Designing a minibinder against a Bacteroidales DUF4248 domain-containing protein

The target is a DUF4248 domain-containing protein from Bacteroidales, and the binder is a 64-residue minibinder. Every structure and every binding effect described here is a computed estimate that only experiments could confirm. Each variant is compared with the incumbent, the best design found up to that point.

Target sequence: MYTNVHSANNYQANLSNRSYGFKELAVLYFPNIAPASASIRLKQWIKDDVELLGSLEETNYHLSNRILTPKQRDLITTTFGSPF

Starting binder sequence: QSREEMLYELLRPMRNRFAEYARLRREGREEEAERILARMARIFAKEAGMSEEEAKAWIRRQAQ

The first variant carries three mutations: N16D and R39Y, in the binder's second and third helices, and I43V, also in the third. Together they are predicted to render the binder far less potent at binding the target, so the starting design remains the incumbent. There, the side chain of Asn16 hydrogen-bonds to the backbone of target Ser82 and Phe84, Arg39 forms salt bridges with target Asp49 and Glu51, and Ile43 rests against target Trp45 and Phe80. For the variant, the model finds no placement it can trust. A negative charge at position 16 may suit the target's backbone less well than a neutral amide, but the three changes cannot be separated here.

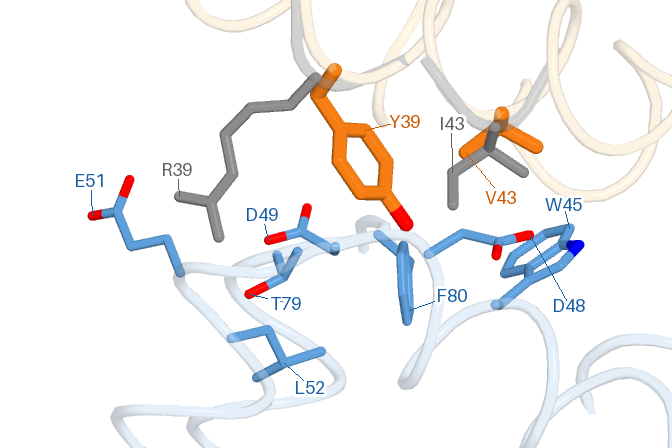
R39Y and I43V laid onto the earlier design's pose, with the old side chains gray, the new ones orange and target residues blue, including Trp45, Asp49, Glu51 and Phe80. Throughout, dashed lines are the polar contacts of just the one model drawn; the discussion ignores those that don't recur across predictions.

The next variant combines R15F, R17Q and R39Y, again on the starting design. Judged against the incumbent, its predicted hold on the target is far looser, and the incumbent stays. Before the change, the side chain of Arg15 hydrogen-bonds to the backbone of target Pro83, while that of Arg17 does the same with Thr79 and lies along Thr79, Phe80 and Gly81. Arg39 pairs with the acids Asp49 and Glu51. Afterwards the binding mode cannot be modelled with confidence. One likely factor is that phenylalanine has no polar group to replace Arg15's hydrogen bond, though any of the three could be responsible.

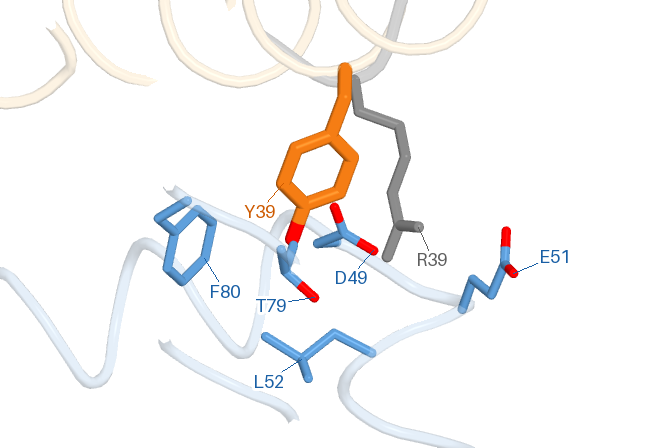
R39Y laid onto the earlier design's pose, near target residues Asp49, Glu51, Leu52, Thr79 and Phe80.

The third variant has a single mutation, Y8A, in the binder's first helix. It is predicted to strengthen binding to the target, and it becomes the new incumbent. Neither the old tyrosine nor the new alanine makes any lasting contact with the target, so the interface does not explain the gain. It is a useful reminder that a position away from the contact surface can still matter to a prediction.

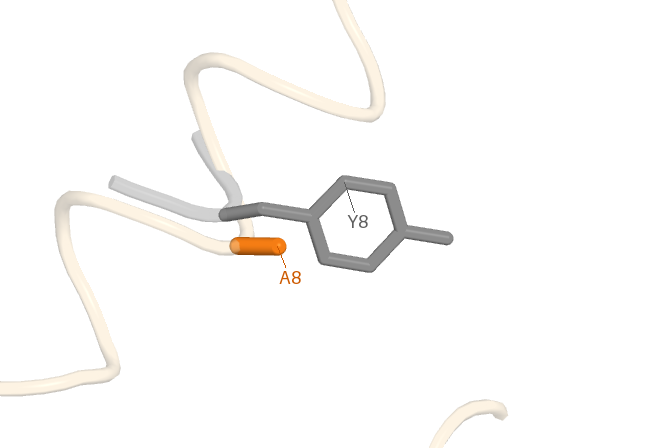
Y8A in the first helix, where no target residue is close enough to be drawn.

The next variant adds R39M, K46R and A48V, all in the third helix. The trio is predicted to render the binder more potent at binding the target, and all three mutations are carried forward with Y8A. Met39 gives up the salt bridges to target Asp49 and Glu51 and lies against Asp48 and Asp49 instead. Arg46 keeps the salt bridge that Lys46 had with target Asp48 and now also touches Gln44. Residue 48 makes no steady contact before or after. The whole pose shifts: Leu10 reaches target Trp45, Met14 reaches Phe80, and Arg12 hydrogen-bonds to the backbone of Pro83, while Arg15 loses its bond to Pro83 and Asn16 loses those to Ser82 and Phe84. The extra nonpolar contact with Trp45 and Phe80 may help, but the credit cannot be divided among the three.

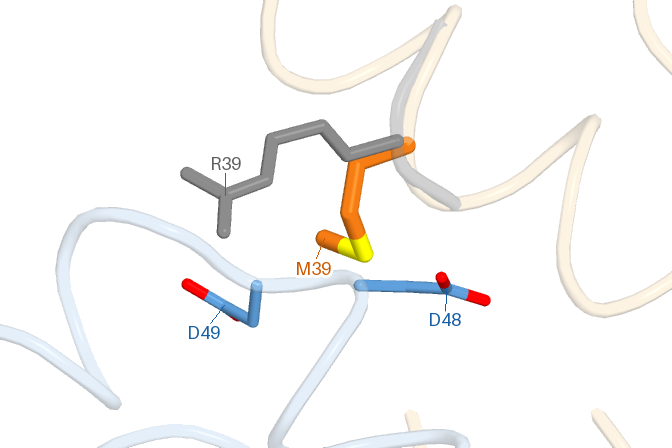
R39M, with the old binder laid onto the new pose, beside target residues Asp48 and Asp49.

Now the loop between the first two helices: P13S. Judged against the incumbent, this variant's predicted hold on the target is far looser, and the incumbent is kept. Pro13 sits against three aromatic target residues, Tyr29, Phe30 and Trp45. With serine in its place, the model no longer settles on a reliable pose. Serine is smaller and more polar than proline, so it probably offers these rings too little nonpolar surface.

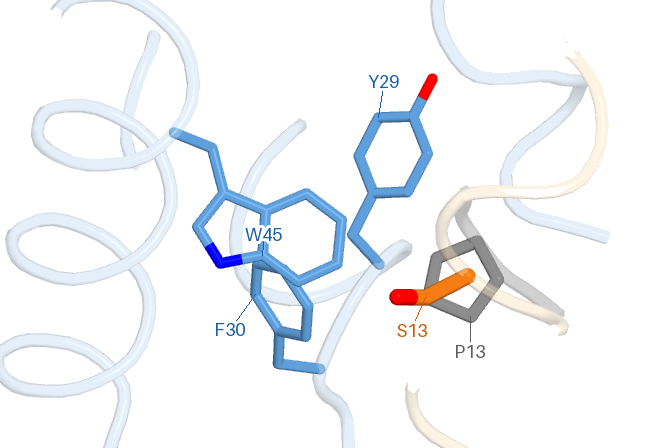
P13S laid onto the earlier design's pose, facing target residues Tyr29, Phe30 and Trp45.

Another triple follows: R12S, R15Y and E47D. Together these mutations are predicted to weaken binding to the target severely, and none is carried forward. In the incumbent, the side chain of Arg12 hydrogen-bonds to the backbone of target Pro83. Arg15 lies along Gly81 and Ser82, its side chain hydrogen-bonds to the backbone of Ser82 and Phe84, and its own backbone pairs with that of Phe80. Glu47 forms a salt bridge with target Arg41. No dependable pose emerges for the variant. Losing two large, positively charged side chains beside the target's C-terminal end may contribute, but the result does not say which mutation does the harm.

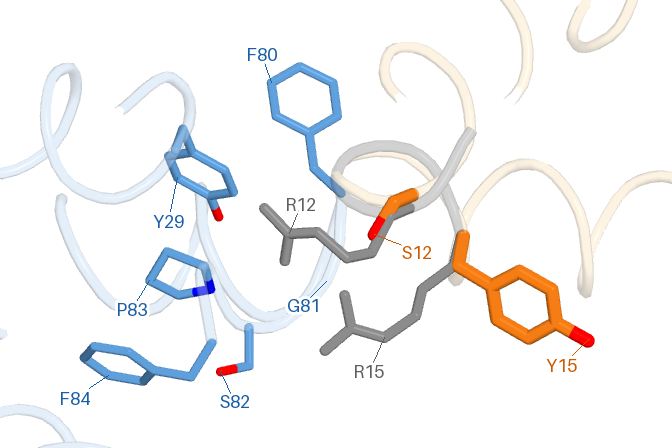
R15Y and R12S laid onto the earlier design's pose, near target residues Phe80, Gly81, Ser82, Pro83 and Phe84.

The next variant tests L10Y in the first helix. It is predicted to render the binder less potent at binding the target, and the incumbent stands. Leu10 lies against target Trp45. Tyr10 keeps that contact and adds a hydrogen bond to target Arg41, and Arg42 gains one to the backbone of Asp48. Yet Met14 loses Phe80, and Arg15 loses its hydrogen bond to the backbone of Phe84. The larger side chain may cost more among its neighbors than its new contacts return.

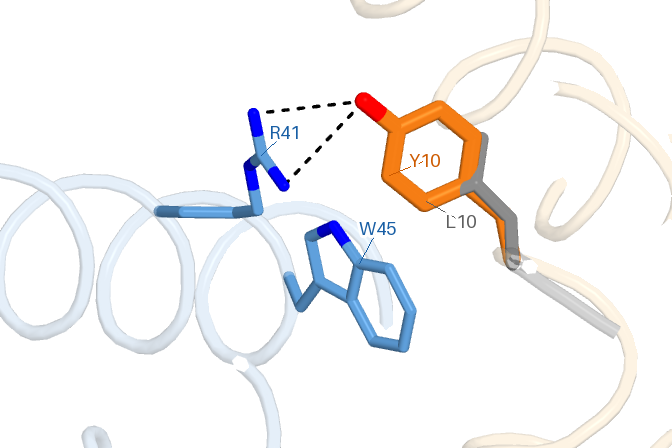
L10Y beside target residues Arg41 and Trp45.

Position 47, in the third helix, is changed next by E47H. Judged against the incumbent, this variant's predicted hold on the target is far looser, and Glu47 is retained. Glu47 lies against target Arg41 and forms a salt bridge with it. With histidine, the model cannot place the binder convincingly. Histidine lacks the negative charge that Arg41 pairs with, which is the likeliest reason.

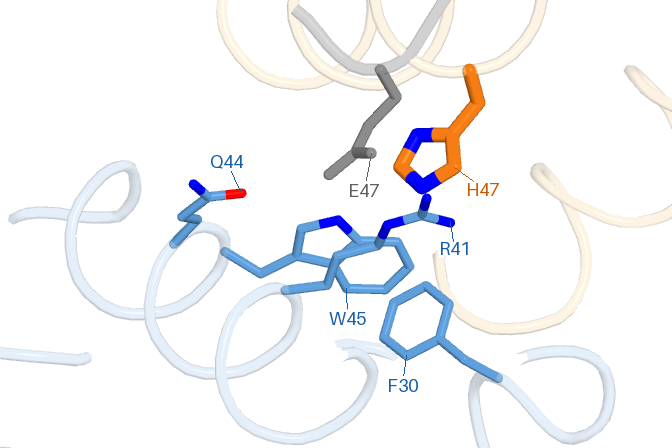
E47H near target residues Phe30, Arg41, Gln44 and Trp45.

M14K returns to the loop that holds Pro13. It is predicted to weaken binding to the target by a large margin, and the incumbent keeps its methionine. Met14 touches two aromatic target residues, Trp45 and Phe80. Lysine brings a positive charge to this mostly nonpolar spot, and the modelled pose ceases to be credible. The charge is probably a poor exchange for methionine's nonpolar side chain.

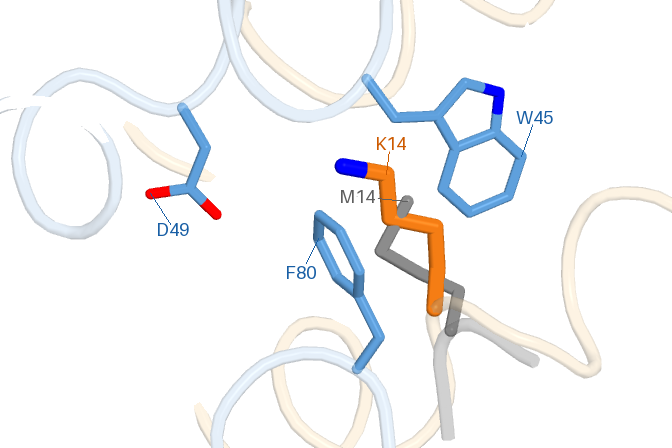
M14K near target residues Trp45, Asp49 and Phe80.

R35Q changes a residue in the third helix. It is predicted to render the binder neither more nor less potent at binding the target, to within a small margin, and the incumbent is kept. Neither arginine nor glutamine touches the target steadily here. Some contacts do vanish elsewhere: Arg12 with the backbone of Pro83, Arg15 with that of Phe84, and Arg42 with Asp48. The near-tie is not explained by these losses, which shows that counting contacts is an imperfect guide.

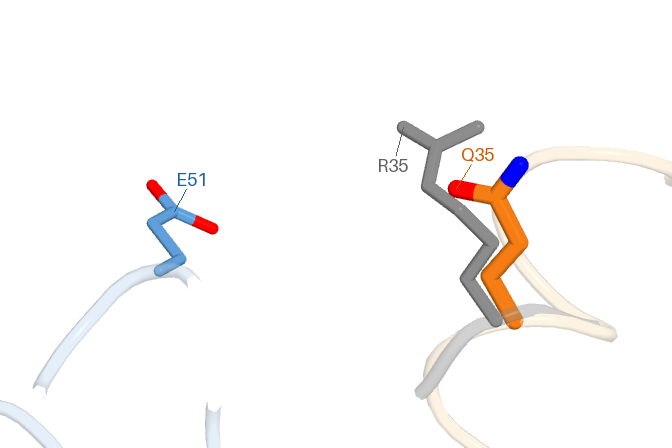
R35Q, with target residue Glu51 the only one drawn.

L10A revisits position 10 with a smaller side chain. Judged against the incumbent, the variant's predicted hold on the target is far looser, and Leu10 stays. Ala10 makes no steady contact with the target, so Trp45 loses its partner there. The pose shifts too. Arg15 bonds to the backbone of Pro83 and Asn16 to that of Ser82 and Phe84, as in the starting design, while Arg12 loses Pro83, Met14 loses Phe80, and Arg15 loses its backbone pairing with Phe80. Alanine is probably too small to fill leucine's role against the tryptophan.

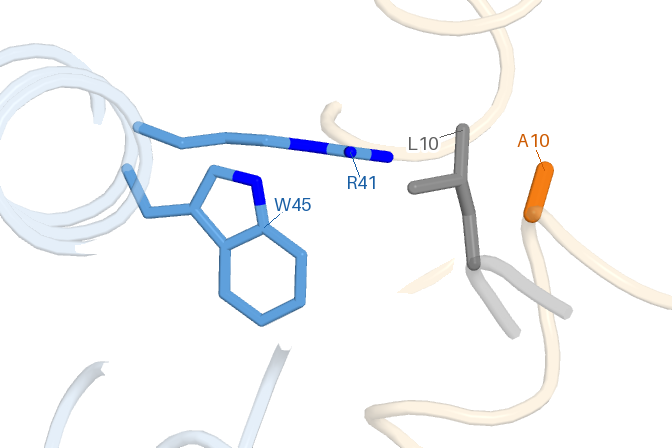
L10A beside target residues Arg41 and Trp45.

The next variant combines R12A, P13G and R15K. The set is predicted to weaken binding to the target greatly, and the incumbent is unchanged. The residues replaced are the Arg12 that bonds to the backbone of Pro83, the Pro13 that meets Tyr29, Phe30 and Trp45, and the Arg15 that holds the stretch from Phe80 to Phe84. Lysine at least preserves the positive charge at position 15, but alanine and glycine strip away most of the side chain at the other two, a plausible cause of trouble. No trustworthy pose results, and the three effects remain entangled.

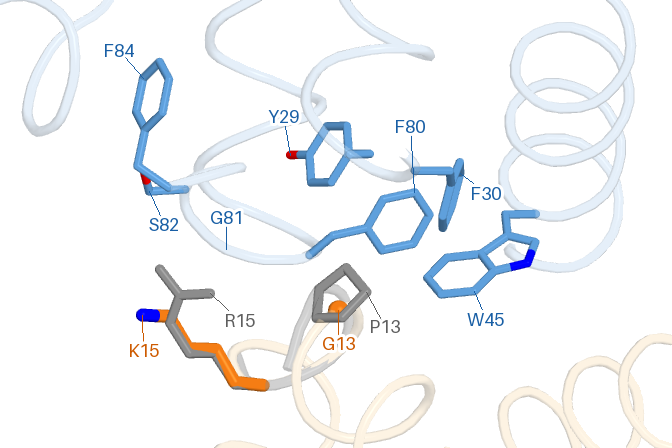
P13G and R15K laid onto the earlier design's pose, near target residues Tyr29, Phe30, Trp45, Phe80, Gly81, Ser82 and Phe84.

R12A is then tried alone. It is predicted to render the binder less potent at binding the target, and Arg12 is retained. Ala12 has no steady contact with the target, and its side chain cannot hydrogen-bond to the backbone of Pro83 as arginine's does, which probably accounts for part of the loss. The pose also shifts: Leu10 leaves Trp45, Met14 leaves Phe80, and Arg15 loses its backbone pairing with Phe80. New side-chain bonds to the target's backbone, from Arg15 to Pro83, Asn16 to Ser82 and Arg17 to Thr78, do not appear to compensate.

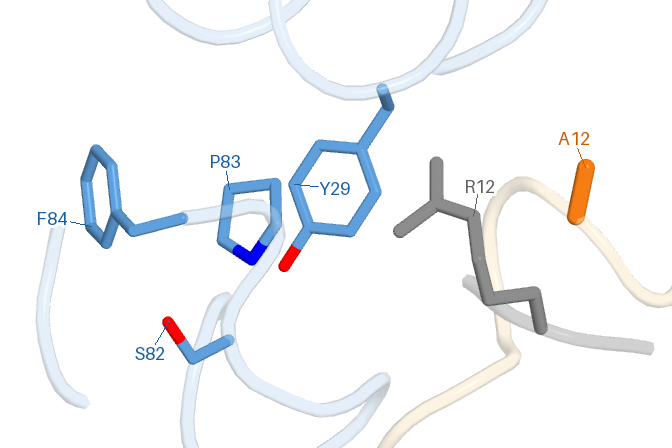
R12A near target residues Tyr29, Ser82, Pro83 and Phe84.

Three mutations arrive together next: P13I, R17K and R46F. Judged against the incumbent, the variant's predicted hold on the target is far looser, and none is adopted. In the incumbent, Arg17 forms salt bridges with target Asp49 and Glu51, the two acids that Arg39 faced in the starting design. Arg46 pairs with Asp48, and Pro13 meets the aromatic cluster. The variant has no pose the model can stand behind. Phenylalanine cannot supply the positive charge opposite Asp48, which may matter, though the other two mutations may matter as well.

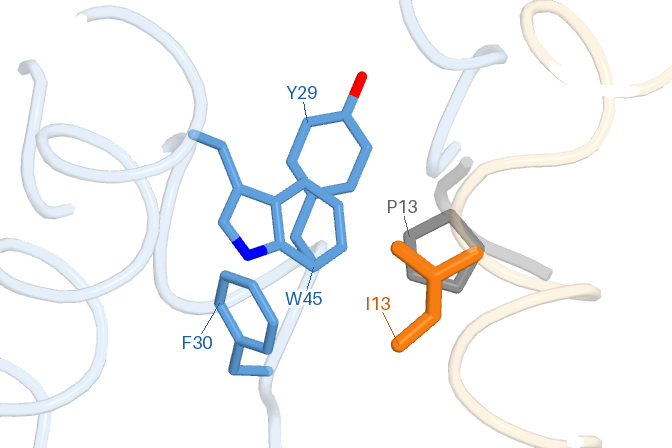
P13I near target residues Tyr29, Phe30 and Trp45.

M39H changes the methionine introduced earlier in the third helix. It is predicted to weaken binding to the target markedly, and Met39 remains. Met39 lies against target Asp48 and Asp49, whereas the histidine variant yields no reliable pose. A ring may fit less well here than methionine's long, unbranched side chain, but the contacts give only a partial explanation.

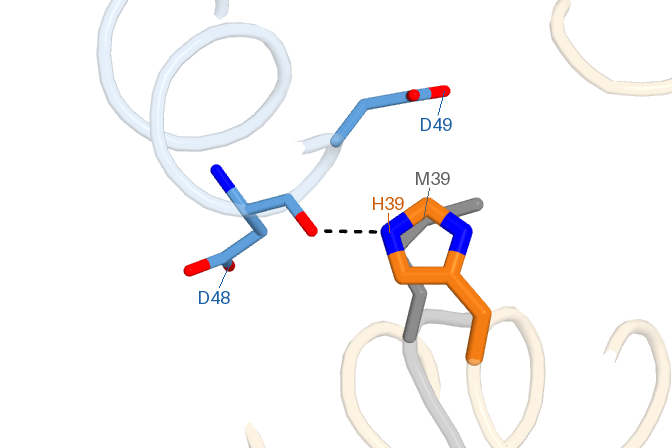
M39H beside target residues Asp48 and Asp49.

E47A removes the acid at position 47 altogether. It is predicted to render the binder far less potent at binding the target, and Glu47 is kept. The salt bridge to target Arg41 has no possible replacement in alanine, which is small and uncharged, and confidence in the modelled pose collapses. The missing charge is again the simplest explanation.

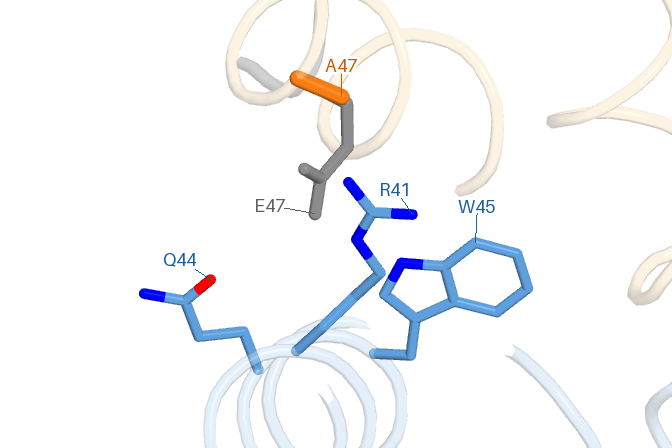
E47A laid onto the earlier design's pose, near target residues Arg41, Gln44 and Trp45.

N16D now appears by itself. Judged against the incumbent, this variant's predicted hold on the target is far looser, and Asn16 stays. The side chain of Asn16 hydrogen-bonds to the backbone of target Thr78, its backbone pairs with that of Phe80, and it lies against Phe80 and Gly81. Asp16 retains only a faint contact with Ser82. Arg17 gains contacts with Thr79, Phe80 and Gly81, but Arg12 loses Pro83, Met14 loses Phe80, and Arg15 loses its backbone pairing with Phe80. The likely problem is a negative charge where a neutral amide fitted.

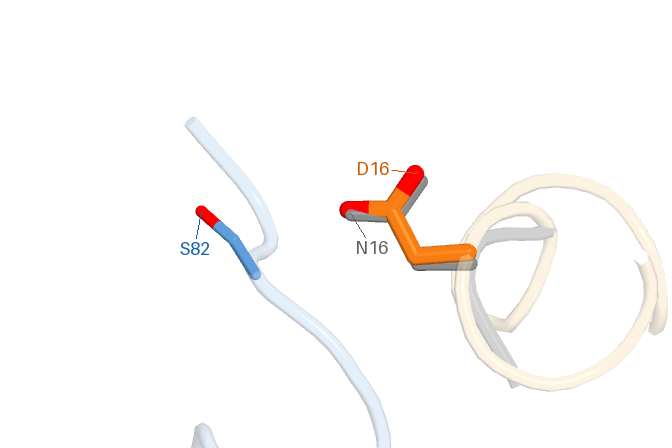
N16D, with the old binder laid onto the new pose, near target residue Ser82.

R42K exchanges one positive residue for another in the third helix. It is predicted to leave binding to the target essentially unchanged, so the incumbent is not replaced. Arg42 touches target Asp48, and Lys42 does too, with a salt bridge added. Against that, Arg15 loses its hydrogen bond to the backbone of Phe84. The shared positive charge probably explains why the two perform so alike.

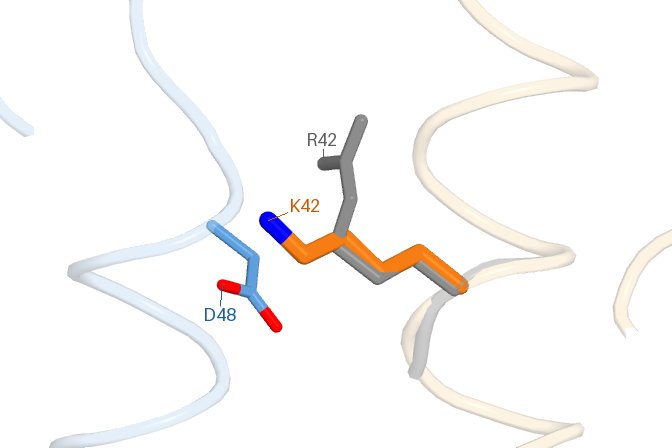
R42K beside target residue Asp48.

The last variant is E47D, on its own this time. It is predicted to render the binder more potent at binding the target, and it joins the incumbent. Asp47 keeps both the contact and the salt bridge with target Arg41, and adds a hydrogen bond to Trp45 like the one Glu47 made in the starting design. Arg42 loses its contact with Asp48. Aspartate keeps the negative charge on a shorter side chain, which may suit this spot slightly better.

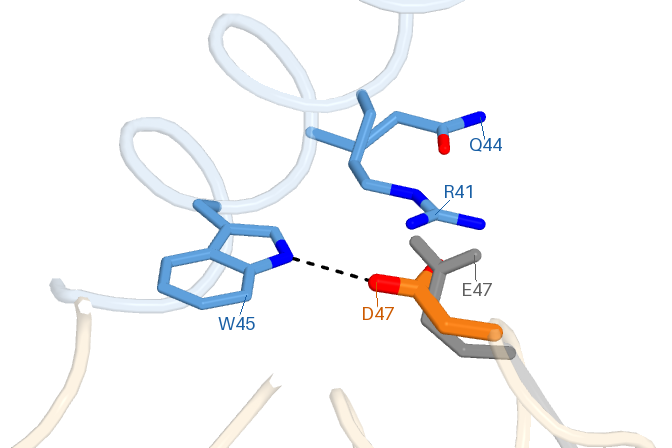
E47D near target residues Arg41, Gln44 and Trp45.

This last incumbent is the best design overall, and it is predicted to bind far better than the starting one. It carries Y8A, R39M, K46R, E47D and A48V.

Final binder sequence: QSREEMLAELLRPMRNRFAEYARLRREGREEEAERILAMMARIFARDVGMSEEEAKAWIRRQAQ

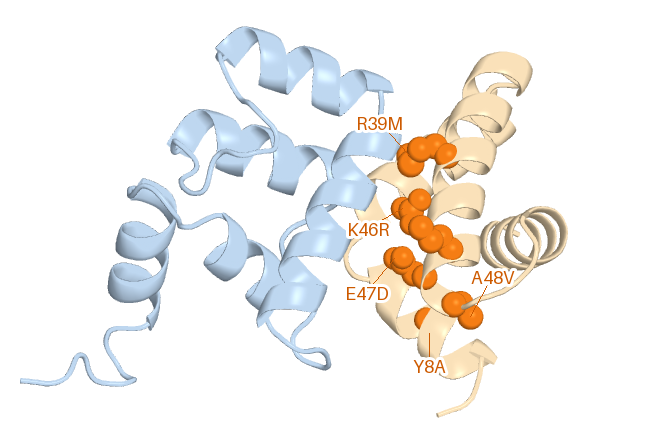
The whole final complex, with the target pale blue, the binder pale orange and the side chains that differ from the start shown as orange spheres.

What, then, do the predictions favor in a binder for this target? First, nonpolar side chains around target Trp45 and its aromatic neighbors. Leucine at position 10 does better than either the smaller alanine or the larger tyrosine. Methionine at 14 should not give way to lysine. Proline at 13 should not give way to serine, and the variants with glycine or isoleucine there also fare badly, though always alongside other mutations.

Second, the target's C-terminal stretch, from Thr78 to Phe84, calls for side chains that hydrogen-bond to its backbone. Arginine at 12 and asparagine at 16 are each supported by single mutations, and aspartate at 16 is best avoided. Arginine at 15 looks important from its contacts, but it was only ever changed in company, so its own share is unknown.

Third, charges should be matched. Target Arg41 wants an acid at position 47: aspartate is favored over glutamate, while histidine and alanine do badly. Target Asp48, Asp49 and Glu51 suit positive residues at 17, 42 and 46. Lysine serves as well as arginine at 42, but the evidence at 17 and 46 comes only from combined mutations. Glu20 of the final binder lies close to target Glu51, a pairing of like charges that was never tested and would be worth relieving.

Position 39 resists a simple charge rule. Methionine arrived there as part of a favorable trio despite the acids nearby, histidine alone is strongly disfavored, and tyrosine appears only in combinations that fail. Finally, residues without target contacts deserve attention too: Y8A is predicted to help and R35Q to make little difference, and the contacts explain neither.